Scientist: The target is the chemotaxis protein CheW from Rosistilla.
Target sequence: MSKTLEPKSVVEDQQFATFYVGDVLLGIAIDRVREINRLSEITCVPHAPRHVLGVVNLRGEVVPLLDLGILLGLPSTQVGSDSKNMIVQADGQLLGLVVDRVSDILAVSHESMSSPPANVNAVDGRMIQGIHTLPDDVVILLDIDQALANSQ
Starting binder, the first baseline: NEEEEEEEKEAKELIKELKKMHPFNAAIIMYIYVKMGARFNVTPVMLRGFIKLQKSYIREAKKNGEPKVDLKFYKLVLRRIKKLLKALEQ
Structures and binding effects here are model predictions, not measurements, so experiments might show something different.

Scientist: The first step is N25->D, in the binder's helix 2. Is this variant a weaker or stronger partner for the target?

Colleague: Weaker, by a wide margin, according to the predictions, so the baseline stays. N25 only grazes the target's P116, V120 and N121, and D25 still touches the first two lightly. The contacts explain little of so large a drop. One possible factor is that aspartate brings a negative charge with no positive partner in view.

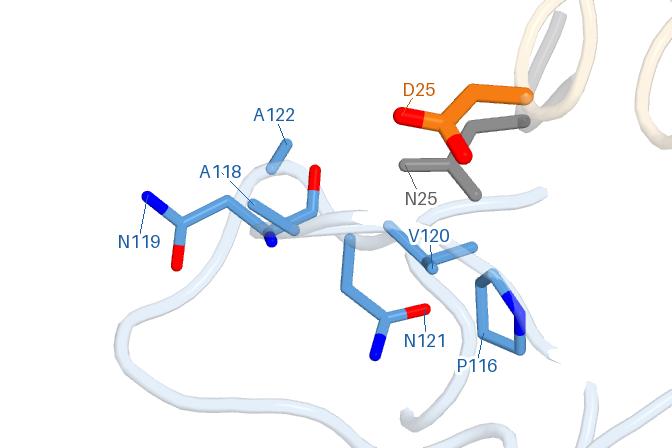
Close-up of N25->D, with the old side chain in gray, the new one in orange and target residues P116 to A122 in blue. Dashes in these pictures mark polar contacts in a single prediction; the description keeps to bonds found in a majority of the models.

Scientist: On the same baseline, take K35->L in helix 2 together with R80->H in helix 4. Does the double variant enhance binding?

Colleague: No, it is predicted to reduce binding sharply, and the baseline stands. K35 forms a salt bridge with the target's D137 and lies against D23 and V24. R80 hydrogen-bonds to the backbone of D136. Neither replacement is placed with confidence. Leucine has no charge to offer D137, which probably hurts, but the two mutations can't be separated here.

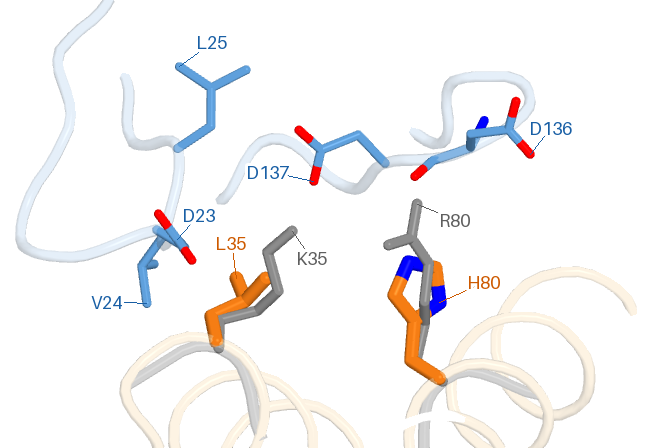
Close-up of K35->L and R80->H, laid onto the earlier design's pose, with target residues D23, V24, L25, D136 and D137.

Scientist: Next, F24->T and Y33->N, both in helix 2. Do they reduce the binder's affinity for the target?

Colleague: Yes, the modelled affinity falls a long way, and the baseline is kept. F24 sits against the target's S114, S115, P116 and I131, while T24 just brushes S115. Y33 covers L74 and P75, and N33 holds no steady contact. Two aromatic rings give way to small polar side chains, so lost greasy surface is the likely reason, though the shares are unknown.

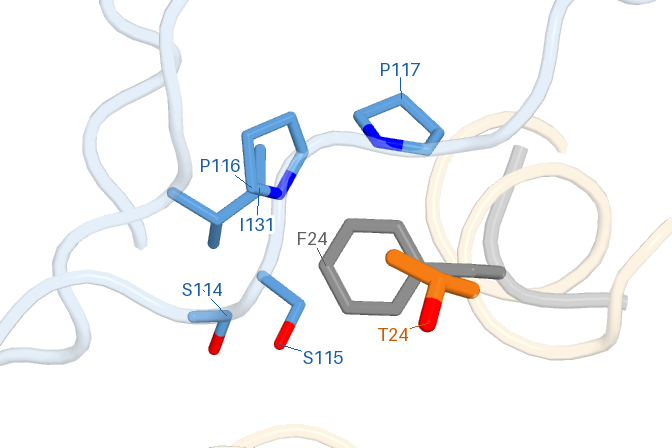
Close-up of F24->T, with target residues S114, S115, P116, P117 and I131.

Scientist: Position 24 again, now F24->W alone. If I introduce it, does binding go down?

Colleague: No, it is predicted to go up, so W24 joins the baseline. The larger ring system keeps S115, P116 and I131, reaches P117, I128 and G130 as well, and hydrogen-bonds to S114. Tryptophan's extra aromatic surface, plus a polar NH, plausibly suits this mix of prolines, serines and isoleucines. V69 in helix 4 also settles against S112, M113 and S114. R39 loses its hydrogen bond to the backbone of T77, evidently without spoiling the result.

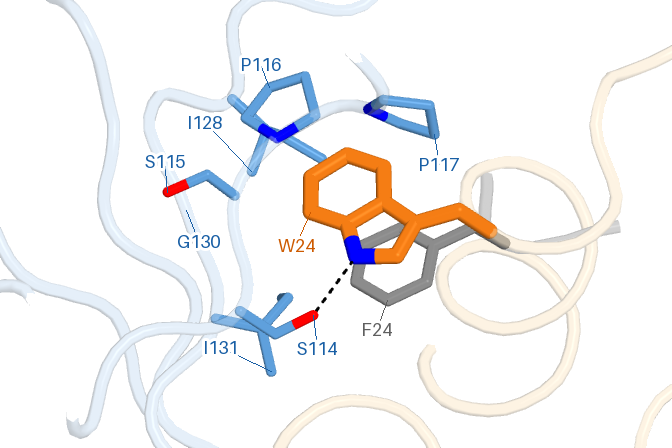
Close-up of F24->W, with target residues S114, S115, P116, P117, I128, G130 and I131.

Scientist: With W24 in place, the next step pairs I28->A in helix 2 with R79->I in helix 4. Which better describes the variant: a stronger binder than the baseline, or a weaker one?

Colleague: A much weaker one, by prediction, so both are dropped. I28 nestles against the target's I128 and I131. R79 forms a salt bridge with D136 and hydrogen-bonds to the backbone of P135. Neither new side chain has a reliable position. Alanine is small and isoleucine uncharged, so greasy contact and charge pairing both probably suffer, in unknown proportions.

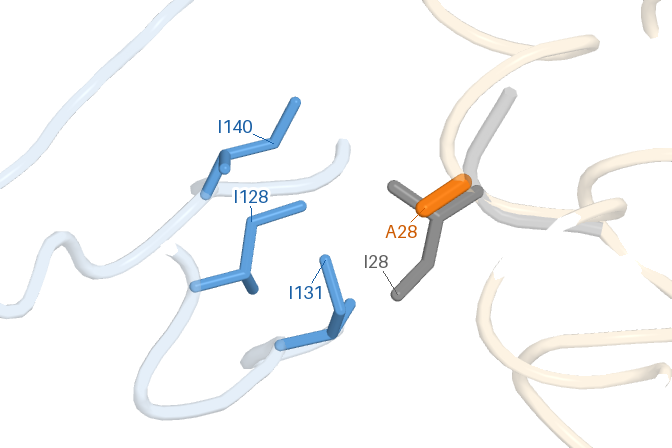
Close-up of I28->A, with target residues I128, I131 and I140.

Scientist: Now I28->L with M36->L, both in helix 2. Is that variant a weaker or stronger partner?

Colleague: Weaker, the model suggests, though less drastically than the last one; the baseline holds. L28 leaves I128 and I131 and touches I140 instead. L36 keeps the V24 contact of M36 and adds P75. Leucine is as greasy as isoleucine but differently branched, so shape at 28 may matter. The pair leaves that unproven, and R79 also loses its salt bridge with D136.

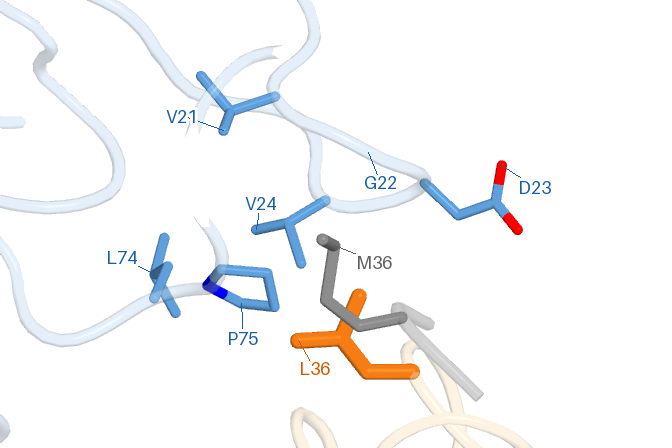
Close-up of M36->L, with target residues V21, G22, D23, V24, L74 and P75.

Scientist: The next step is W24->Y plus Y31->H, in helix 2. Does this enhance binding?

Colleague: No, a large reduction is predicted, and W24 and Y31 remain. Y24 still covers S114, S115, P116, P117 and I131, but loses I128 and G130, and its hydrogen bond now goes to the backbone of S114. Y31 hydrogen-bonds to the target's D137 and to the backbone of V138; H31 keeps only the contact with V138. The smaller ring at 24 and the lost hydrogen bonds at 31 could both contribute.

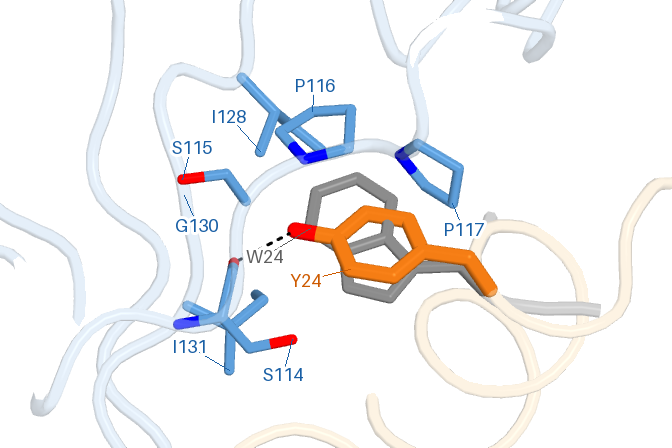
Close-up of W24->Y, with target residues S114, S115, P116, P117, I128, G130 and I131.

Scientist: Moving to helix 4, V69->E and L76->T together. Do they reduce the affinity?

Colleague: Yes, heavily, in the predictions, so neither is adopted. E69 touches the same S112, M113 and S114 as V69 did. L76 lies along T133, D136, D137 and V138, whereas T76 keeps only T133. Threonine is shorter and less greasy, which fits the lost contacts, but they don't show why the drop is so large or which mutation drives it.

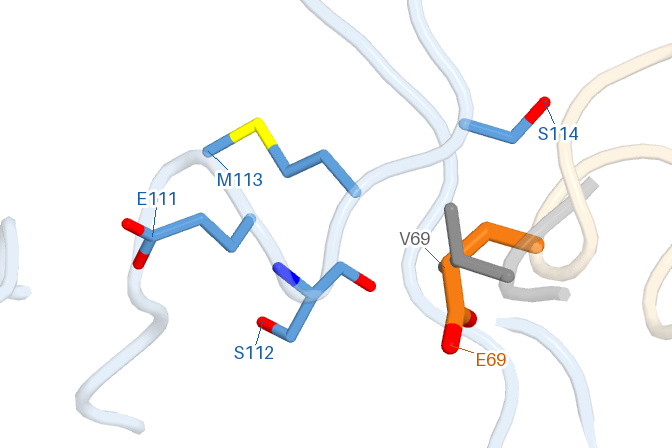
Close-up of V69->E, with target residues E111, S112, M113 and S114.

Scientist: Back to helix 2 for Y31->E by itself. If I introduce it, does binding drop?

Colleague: Yes, the model has it dropping sharply, and Y31 stays. The tyrosine's hydrogen bonds to D137 and to the backbone of V138 disappear, along with its packing on V138, and E31 has no dependable placement. Glutamate's negative charge would probably be repelled by D137. As a single mutation, this points directly at position 31.

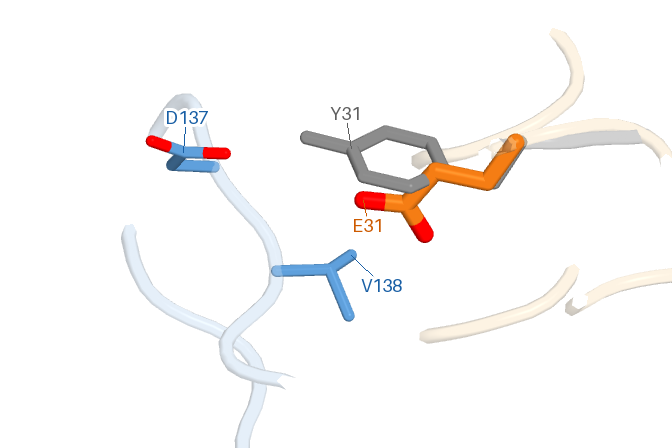
Close-up of Y31->E, laid onto the earlier design's pose, with target residues D137 and V138.

Scientist: Then I29->R and F40->Q, also in helix 2. Which fits this variant: a stronger binder than the baseline, or a weaker one?

Colleague: A stronger one, as predicted, so both mutations enter the baseline. In the W24 design, I29 has no steady contact, while R29 forms a salt bridge with the target's D124. Q40 keeps F40's contact with P75 but gives up L74. Opposite charges pairing at 29 is an appealing reason, yet the two mutations came together, so the credit can't be assigned.

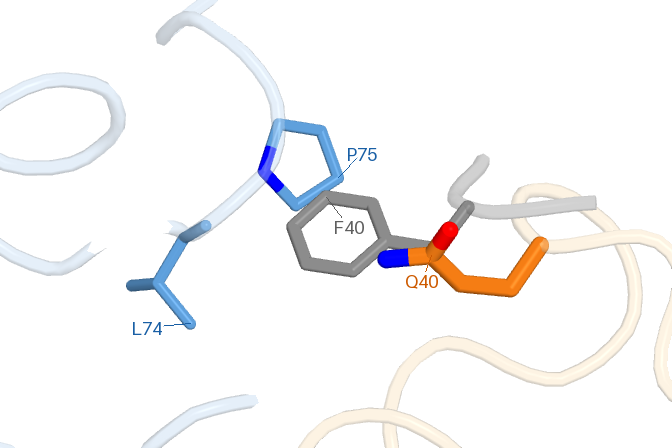
Close-up of F40->Q, with target residues L74 and P75.

Scientist: On this updated baseline, L76->T alone. Is it a weaker or stronger partner?

Colleague: Apparently neither; the prediction is about level, and L76 is retained. T76 still meets T133 and V138 but loses D136 and D137. Those two contacts may simply add little, since leucine's greasy side chain has no charge or hydrogen bond to offer an aspartate.

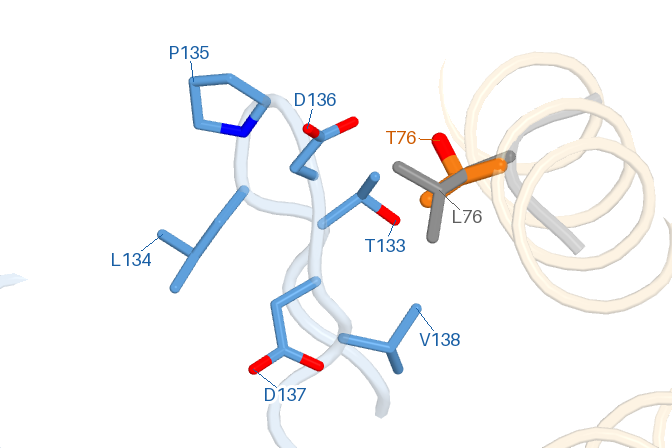
Close-up of L76->T, with target residues T133, L134, P135, D136, D137 and V138.

Scientist: Next, I32->M in helix 2 with V69->E in helix 4. Does the pair enhance binding?

Colleague: No, predicted binding is essentially unaltered, and the baseline is unchanged. The longer methionine keeps I32's contact with L74 and adds L72 and I140, while E69 holds V69's place beside S112, M113 and S114. More greasy contact at 32 brings no visible gain, and the contacts don't say why.

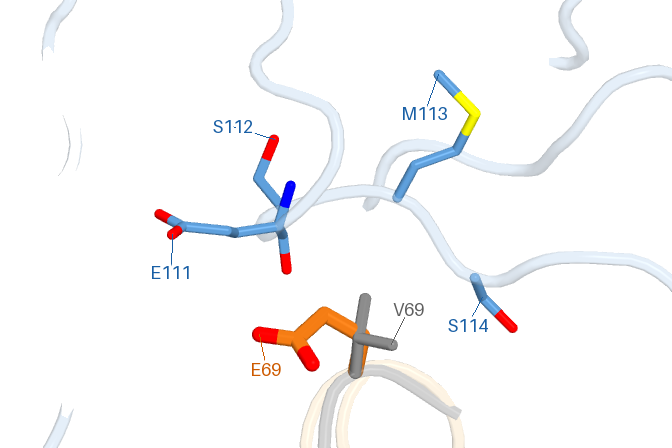
Close-up of V69->E from the pair with I32->M, with target residues E111, S112, M113 and S114.

Scientist: And V69->E on its own: does it reduce the affinity?

Colleague: No, the expected affinity stays about where it is, so V69 remains by default. The same three target residues are touched before and after. This edge includes two serines, so it may accept a polar side chain as readily as a greasy one. The heavy loss when V69->E came with L76->T stays unexplained: each alone is roughly neutral, though on a later baseline.

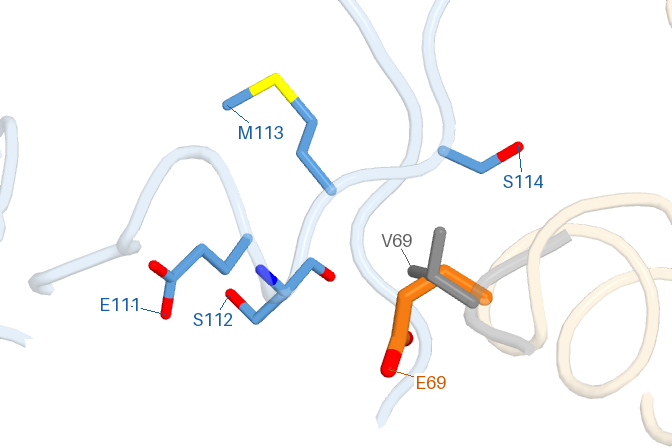
Close-up of V69->E as a single mutation, with target residues E111, S112, M113 and S114.

Scientist: R79->K in helix 4, then. Does binding go down if I introduce it?

Colleague: No, it holds steady in the predictions, and R79 is kept. K79 loses the hydrogen bond to the backbone of P135 but preserves the salt bridge with D136. Keeping the positive charge is probably what makes the swap tolerable.

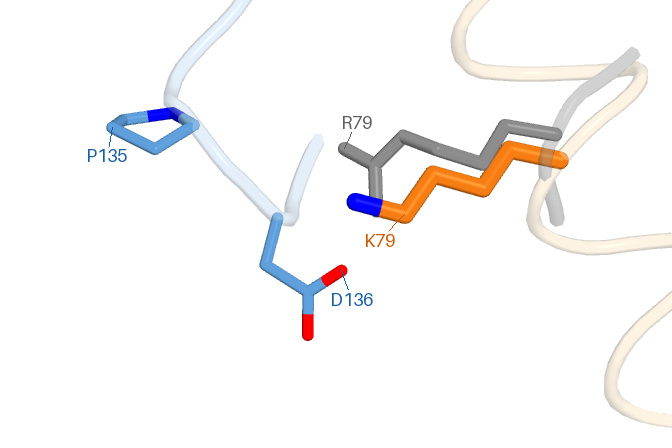
Close-up of R79->K, with target residues P135 and D136.

Scientist: D70->T, also in helix 4. Is that a stronger binder than the baseline, or a weaker one?

Colleague: Neither; the two are predicted to bind about equally, so D70 stays. Both side chains hydrogen-bond to the target's S114. Serine is neutral, so a polar partner seems to be enough, with or without a charge.

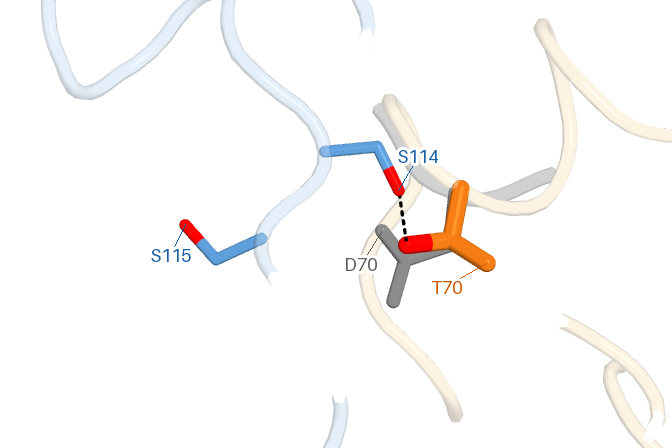
Close-up of D70->T, with target residues S114 and S115.

Scientist: Which design comes out on top?

Colleague: The one carrying F24->W, I29->R and F40->Q, predicted to bind better than the start.
Best design: NEEEEEEEKEAKELIKELKKMHPWNAAIRMYIYVKMGARQNVTPVMLRGFIKLQKSYIREAKKNGEPKVDLKFYKLVLRRIKKLLKALEQ

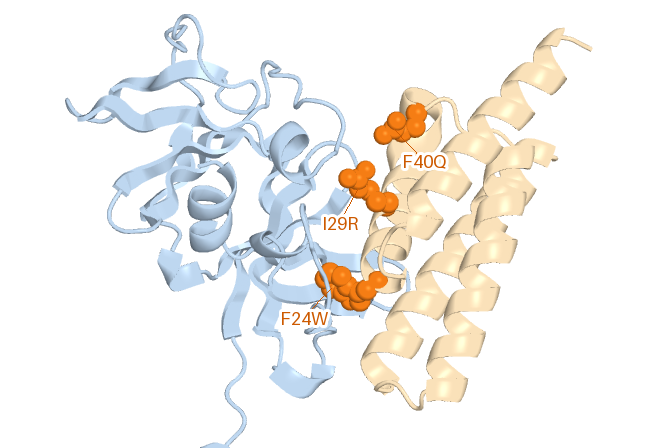
The whole final complex, target pale blue and binder pale orange, with the side chains that differ from the start as orange spheres.

Scientist: So what does this target want from a binder?

Colleague: The predictions favor a broad aromatic at binder position 24, against the target's S114 to P117, I128 and I131. Tryptophan beats phenylalanine there; threonine and tyrosine appear only in losing pairs. Position 31 wants tyrosine, to hydrogen-bond with D137 and the backbone of V138, and glutamate is best avoided. Position 25 should stay neutral asparagine rather than aspartate.

Other lessons are less certain because mutations came together. Isoleucine at 28 looks worth keeping against I128 and I131, as does a positive charge at 35 facing D137. Arginine at 29 may help by pairing with D124, and glutamine at 40 is at least compatible with a better design.

Helix 4 is more forgiving. Position 69 takes valine or glutamate, 70 aspartate or threonine, 76 leucine or threonine, and 79 arginine or lysine, each swapped singly. Combining such swaps still deserves caution, as does removing the positive charge at 79.